An exposed β-strand edge poses a double chemical problem: its backbone needs hydrogen-bond partners to replace water, while the side chains around it need a surface of matching shape and polarity. The site considered here, on 8-oxo-dGTP diphosphatase from a Rhodospirillaceae bacterium, sets such an edge beside a helix bearing both nonpolar and charged residues. All structures and binding effects described here are computed, and none is measured.

Target sequence: MNARGDILDCVTFLLVDGDRFLVERRRLDKVVDPGAVSIPGGHLEPGESVEDALHRELAEELGLTTTEPQYFCTLLNPSEELRRLHYYALHNWSGEMQNNEAEELLWLPLDDLQGLDLAVDHVAIGEYLRVVKSF

Starting 93-residue minibinder: GIEMERESDDRFAVRMEIGDLSLAIYNEGDDVFLAIIIRPHKNEDKIMEEAIEAVKQALEVSDNPDLSNDEKMEKYAEIMASFYEKLKDILEQ

Co-folded model of the target and the binder:
């Protein structure tokens, strides 16, 4: 077994508007977590930097651009395939929001995560609140 | 120092800060994660290599059917203490 194995890098973008954040309901035909309500993001392409992936995925999925993405943590999810998730918070953006890939886009309150389905995203919101917001 | 935070029997974290780094091992039911806040750093690759090893060790603890959640938390603290010593070496001048 290769000690470093394959690493699956993903970028995840947390759009925050006041006390709410954007989530998506994943399409039912997705292989991973179909129908789950999660924070939007995507995989890095080979040779792509994290920031380039952020801008590309934001444009592809939501039709938006941003100038001040704020990195706030990296989450390592160990399994047969190590996932490395790079989280950025966005407090402003340009363009009209589109839904180009998800079943549904929703806004959830930062102080009530009952509608958020994935454990990794619960950890991410906790880190966002600790690092970016002082409550 | 190493700080422990517990919300429920199977939802807890073991957290540490060293220099500019903030790190936590999270136990979330059957899942384990390592959170790291890493600013641009000349030794970033070495730090990430050690973080990957730490989270793989945490996975072995999480998957061990012979350990209670209290025992898992103690093992995560041991992993973080060992990780702290390696980070101290990397961060020294």
């Amino acid at each position: 077994m290769n000690a470093r194995g394959d690493i699956l890098d993903c970028v995840t973008f947390l759009l925050v508007d006041g006390d709410r954040f954007l989530v998506e309901r994943r399409r039912l035909d997705k292989v991973v977590d179909p129908g789950a309500v999660s924070i939007p993001g995507g995989h890095l392409e080979p040779g792509e930097s994290v920031e380039d992936a952020l801008h590309r995925e934001l444009a592809e999925e939501l039709g938006l651009t941003t100038t001040e993405p704020q990195y706030f943590c990296t989450l390592l999810n160990p399994s047969e395939e190590l996932r490395r998730l790079h989280y950025y918070a966005l407090h402003n953006w340009s363009g009209e929001m589109q839904n180009n890939e998800a079943e549904e886009l929703l806004w959830l309150p930062l102080d009530d995560l009952q509608g958020l389905d994935l454990a990794v995203d619960h950890v991410a919101i906790g880190e966002y609140l600790r690092v970016v917001k002082s409550f | 120092g190493i700080e422990m935070e517990r919300e429920s029997d199977d939802r807890f974290a073991v957290r540490m800060e060293i220099g500019d780094l903030s790190l936590a091992i999270y136990n979330e039911g059957d899942d384990v994660f390592l959170a790291i806040i890493i600013r641009p750093h000349k030794n970033e690759d070495k730090i990430m290599e050690e973080a990957i090893e730490a989270v793989k060790q945490a996975l072995e603890v999480s998957d061990n059917p012979d350990l209670s959640n209290d025992e898992k938390m103690e093992k995560y603290a041991e992993i973080m203490a060992s990780f702290y010593e390696k980070l101290k070496d990397i961060l020294e001048q």

In the starting model, the binder's fourth strand pairs with the target's edge, binder L34 and I36 forming backbone hydrogen bonds with target L76 and T74. Binder F33 lies against the target helix, whose E127 and R130 meet binder R15, S22 and Y26. The binder's first helix covers target L76, P78, L82 and R84. Each candidate carries one or more swaps and is compared with the baseline, the best design so far.

As far as binding the target goes, L59I is predicted to be detrimental. Either side chain on this binder helix rests against target P78, although binder V32 loses its contact with that proline. Isoleucine's β-branching may suit the helix less well, but the contacts offer no clear explanation.

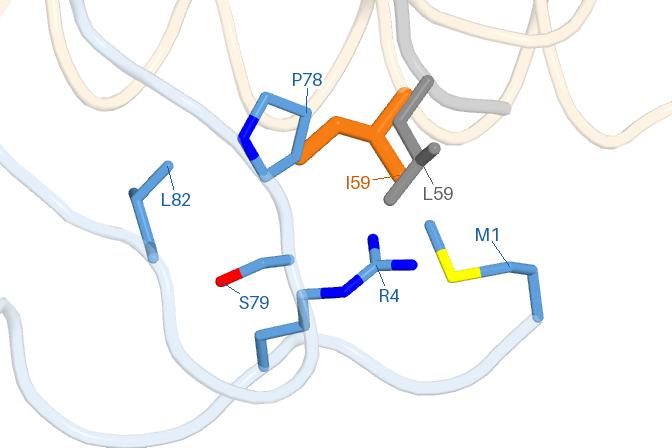
L59I near target M1, R4, P78, S79 and L82, with the old side chain gray, the new one orange and target residues blue. In every panel, a dashed line is a polar contact in that particular model; the discussion ignores those that don't recur across predictions.

Binding-wise, the L34A/I38V/M48Q variant is predicted to be severely impaired. Binder A34 retains the backbone bond and contact with target L76, and position 38 still only grazes target Y71. Binder Q48 exchanges methionine's packing against target L76 and R84 for a hydrogen bond to R84. Thinner nonpolar cover over L76 is a plausible cause, though no swap is isolated.

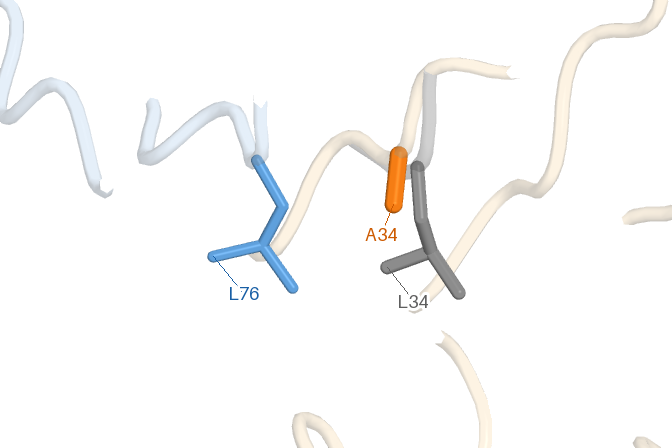
L34A beside target L76.

In the F33R variant, the modelled interaction with the target is greatly weakened. Phenylalanine sits against target N77, A119, V120 and V123, whereas arginine only skims the area, and binder R15, Y26 and E28 also lose packing. This largely nonpolar patch probably offers little compensation for stripping water from a charged group.

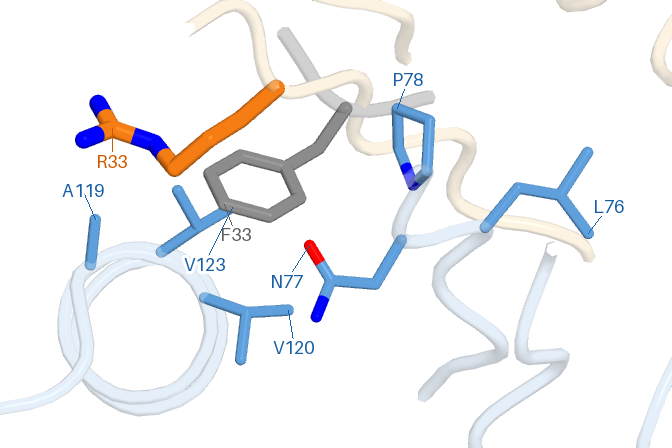
F33R among target L76, N77, P78, A119, V120 and V123.

For A35V, the computed binding result is approximate parity with the baseline. Valine keeps alanine's contact with target E127 and adds target C73 and L75, while binder F33 also reaches L75. However, binder V32 and I37 lose target P78 and V131, respectively. The gains and losses may cancel, and the swap is not retained.

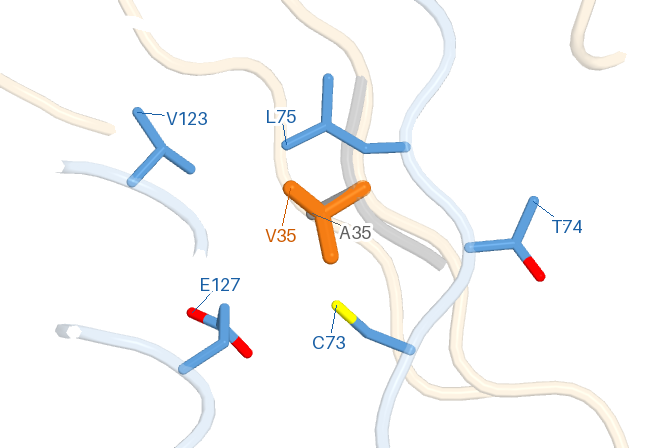
A35V with target C73, T74, L75, V123 and E127.

In the L34D variant, predicted recognition of the target is far poorer than in the baseline. Both the backbone bond and the packing with target L76 disappear, the binder shifts, and its R15 loses the salt bridge to target E127. Aspartate is a poor strand former and puts a charge beside a leucine, which may explain how a side-chain swap undoes backbone pairing.

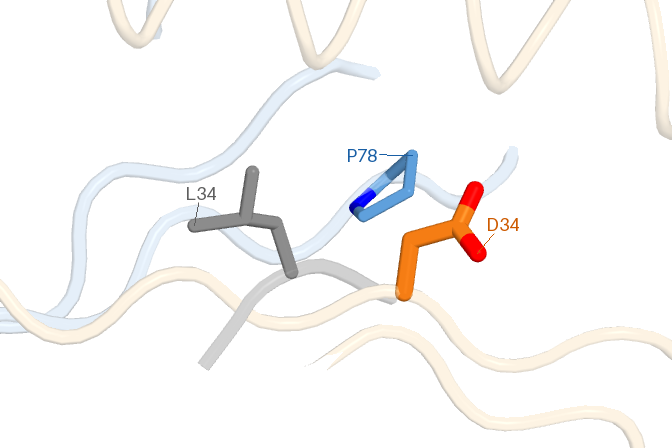
L34D near target P78, with the old binder laid onto the new pose.

For target binding, E17F/A35L/E49D is expected to be strongly detrimental. Binder position 17 gives up a faint contact with target R130, and the shorter D49 no longer holds target R4. Binder L35 meets target L75 and V123 instead of E127, while binder S22 and Y26 lose their hydrogen bonds to the target helix. Leucine's bulk may disturb that polar network, but the accompanying swaps could also contribute.

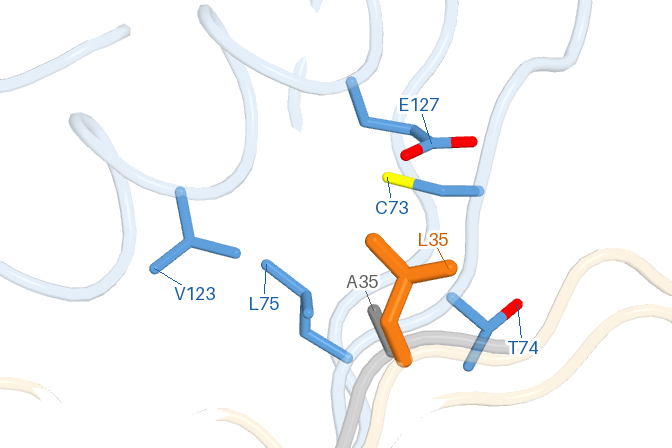
A35L with target C73, T74, L75, V123 and E127.

In terms of predicted binding, the V55N variant is impaired. Asparagine touches target L76 and P78 just as valine does, so the contact partners do not explain the loss. The likely difference is chemical: an amide needs hydrogen-bond partners, which leucine and proline side chains cannot supply.

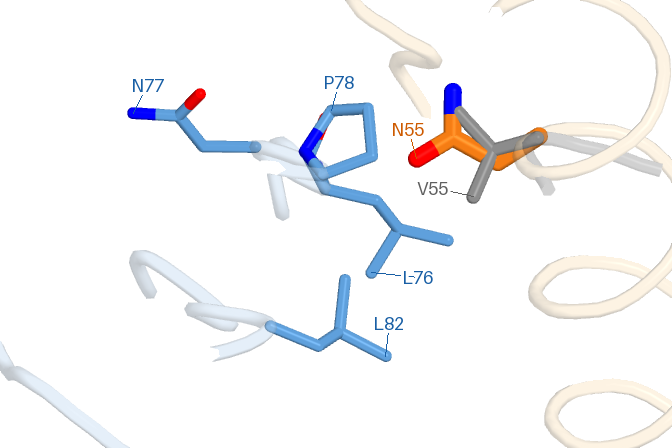
V55N facing target L76, N77, P78 and L82.

In the F33E/E53F/K56L variant, the computed interaction is much weaker. Binder E33 keeps target N77 and V120 but loses A119 and V123, while binder positions 53 and 56 have no stable target contact before or after. Together with F33R, this suggests that the patch disfavors charge of either sign, although indirect effects of the helix swaps cannot be excluded.

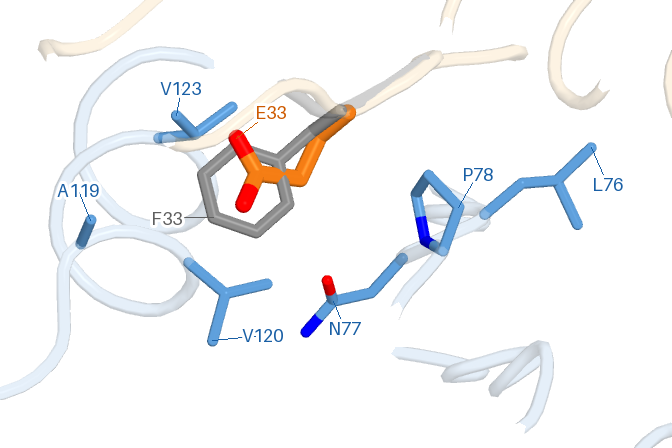
F33E among target L76, N77, P78, A119, V120 and V123.

For R15D/S22T/V32P, the binding prediction is a large loss relative to the baseline. Binder D15 forfeits the salt bridge to target E127, T22 loses the hydrogen bond to target R130, and P32 only brushes target P78. The binder shifts, and its Y26 also parts from E127. Both the disrupted polar network and proline's constraint on the strand could be responsible.

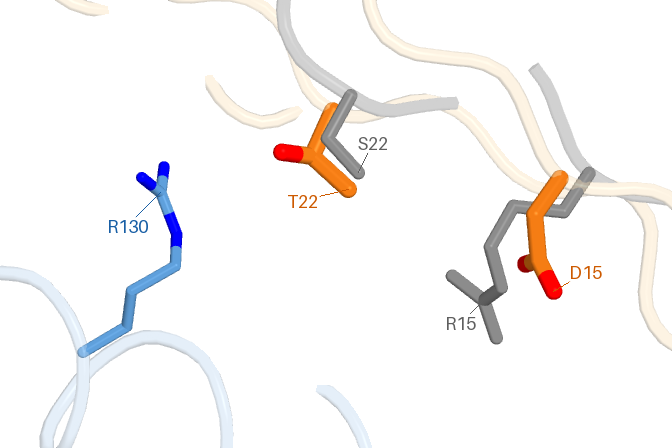
R15D and S22T near target R130, with the old binder laid onto the new pose.

With R15N/L34V/M48V, modelled recognition falls far below that of the baseline. Binder N15 leaves target E127 and R130, V34 touches target P78 instead of pairing with L76, and V48 retains only a marginal contact with target R84. The pose shifts, plausibly because shorter side chains remove support at the target's strand and helix together.

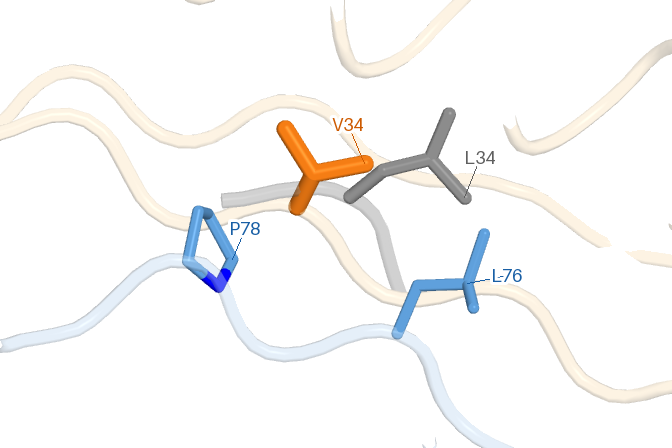
L34V near target L76 and P78, with the old binder laid onto the new pose.

Where binding is concerned, L34W/A35P/E53N is predicted to be highly detrimental. Binder W34 keeps the backbone bond to target L76 but not the packing, P35 moves from target E127 to L75 and V123, and position 53 stays off the interface. The binder shifts and loses its R15 salt bridge. A bulky ring followed by proline may distort the pairing strand, though their effects cannot be separated.

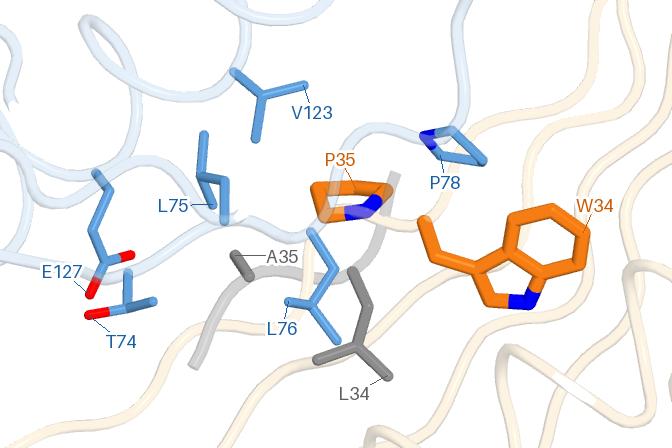
L34W and A35P with target T74, L75, L76, P78, V123 and E127.

Binding-wise, the V55I variant is predicted to be improved. Isoleucine meets the same target residues as valine, L76 and P78, and its extra carbon may fill the space more fully while preserving the nonpolar character that asparagine lacks. Binder V32 loses target P78 here too, so that contact appears dispensable. V55I is carried into the new baseline.

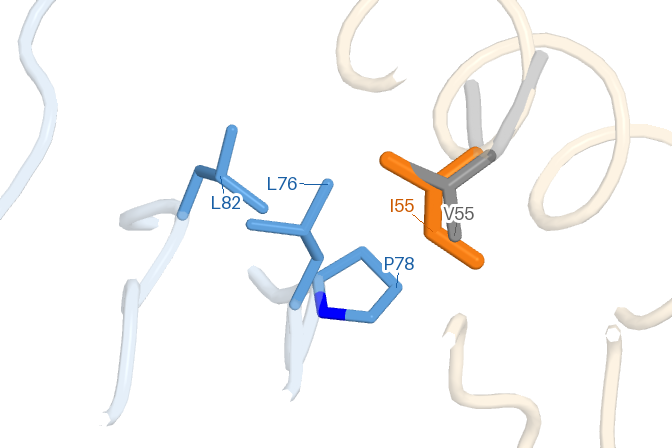
V55I facing target L76, P78 and L82.

In the F33I/I37V/I38L variant, the modelled interaction is strengthened. Binder I33 keeps target A119, V120 and V123 and exchanges N77 for L75, an aliphatic environment well suited to isoleucine. Binder V37 loosens its hold on target C73 and V131, while loop residue L38 gains a backbone hydrogen bond to target Y71, and binder D31 reaches target A119. No single swap can be credited, and all three join V55I in the baseline.

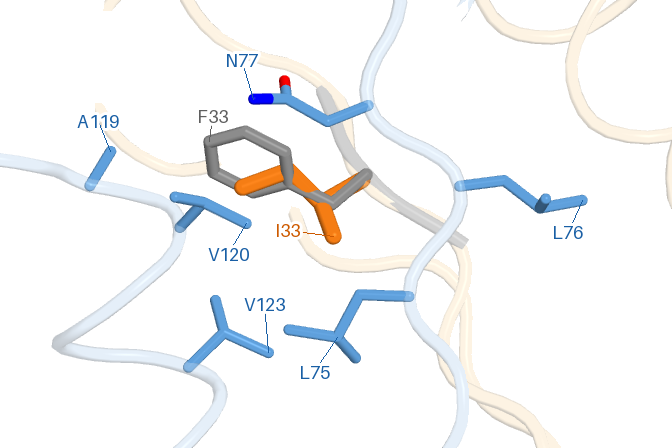
F33I among target L75, L76, N77, A119, V120 and V123.

For R15H/L34I/E60Q, the computed binding result is a loss relative to this baseline. Binder H15 scarcely reaches target E127, whereas I34 preserves both the backbone bond and packing with target L76, and position 60 remains without a stable partner. Losing the salt bridge to a shorter, mostly neutral histidine is the most visible explanation, although altered shape at position 34 may also matter.

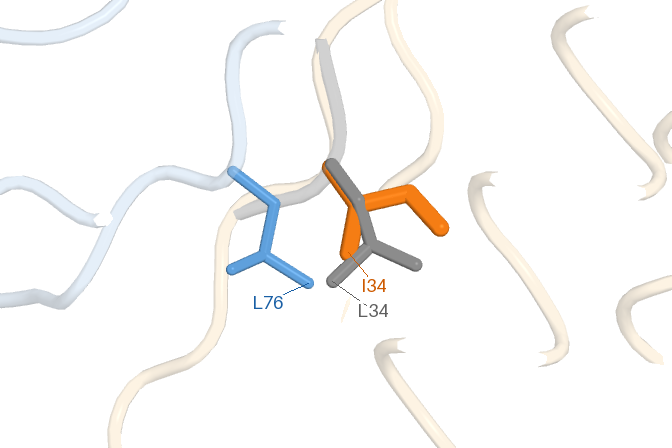
L34I beside target L76.

In the S22N/L38F/I52M variant, recognition is expected to be poorer than in the baseline. Binder N22 keeps the hydrogen bond to target R130 and adds packing, M52 adds target L76 to I7 and L82, and binder V37 regains target C73 and V131. Binder F38, however, loses the backbone bond to target Y71. That loss, or the cost of ordering a flexible methionine, may outweigh the added contacts.

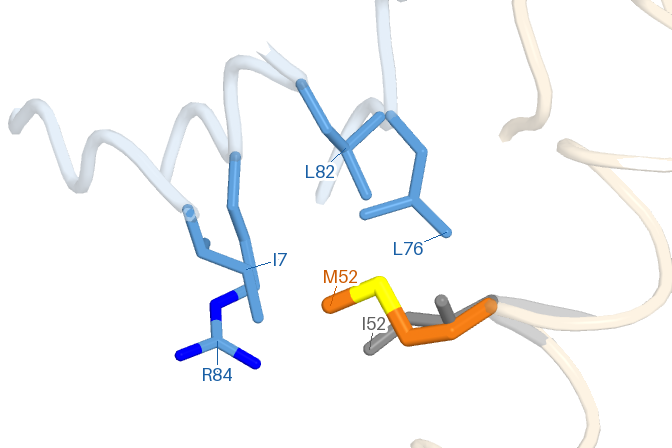
I52M with target I7, L76, L82 and R84.

As far as predicted binding goes, M48R is detrimental. Methionine lies against target L76 and R84, whereas arginine finds no lasting partner, and renewed contact between binder V37 and target C73 does not compensate. The swap probably removes nonpolar cover from L76 while introducing repulsion from R84.

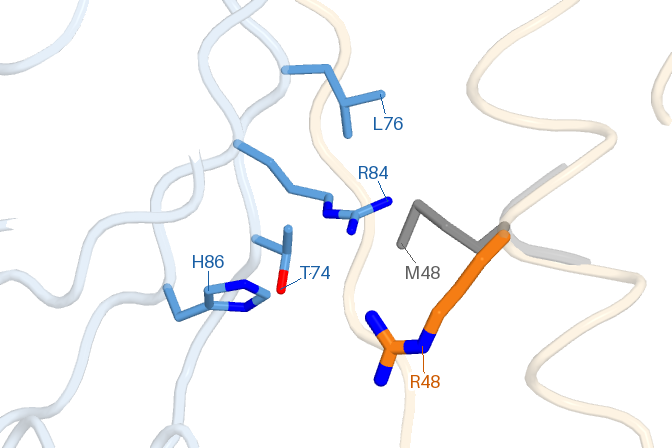
M48R near target T74, L76, R84 and H86.

The best design overall is therefore F33I/I37V/I38L/V55I, which has a confidently modelled interface and is predicted to bind far better than the starting design.

Its sequence is: GIEMERESDDRFAVRMEIGDLSLAIYNEGDDVILAIVLRPHKNEDKIMEEAIEAIKQALEVSDNPDLSNDEKMEKYAEIMASFYEKLKDILEQ

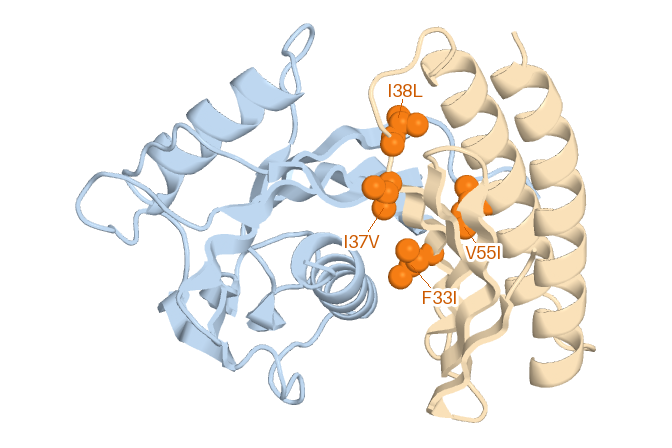
The whole final complex, with the target pale blue, the binder pale orange and side chains that differ from the start as orange spheres.

The predictions favor a binder that pairs with the target's strand and surrounds that pairing with well-fitted nonpolar side chains. Binder L34 and I36 supply backbone bonds to target L76 and T74, and L38 extends the bonding at target Y71. Binder position 33 suits a hydrophobe facing target A119, V120 and V123, with isoleucine in the best design. On the binder helix, M48, I52, I55 and L59 cover the surface around target L76, P78 and L82, and isoleucine at 55 is the only gain traced to a single swap. At target E127 and R130, the favored partners are polar: binder R15 for a salt bridge and S22 and Y26 for hydrogen bonds, joined in the final model by a salt bridge from binder E17. Nearby, binder position 35 accommodates alanine or valine.

The predictions disfavor charge at binder positions 33, 34 and 48, an amide at 55 and isoleucine at 59. Less certainly, because the swaps come in combination, they also disfavor replacing R15 or placing proline in the pairing strand. Added contacts alone do not ensure better predicted binding, and the favored designs refine nonpolar fit while keeping the backbone pairing and polar network intact.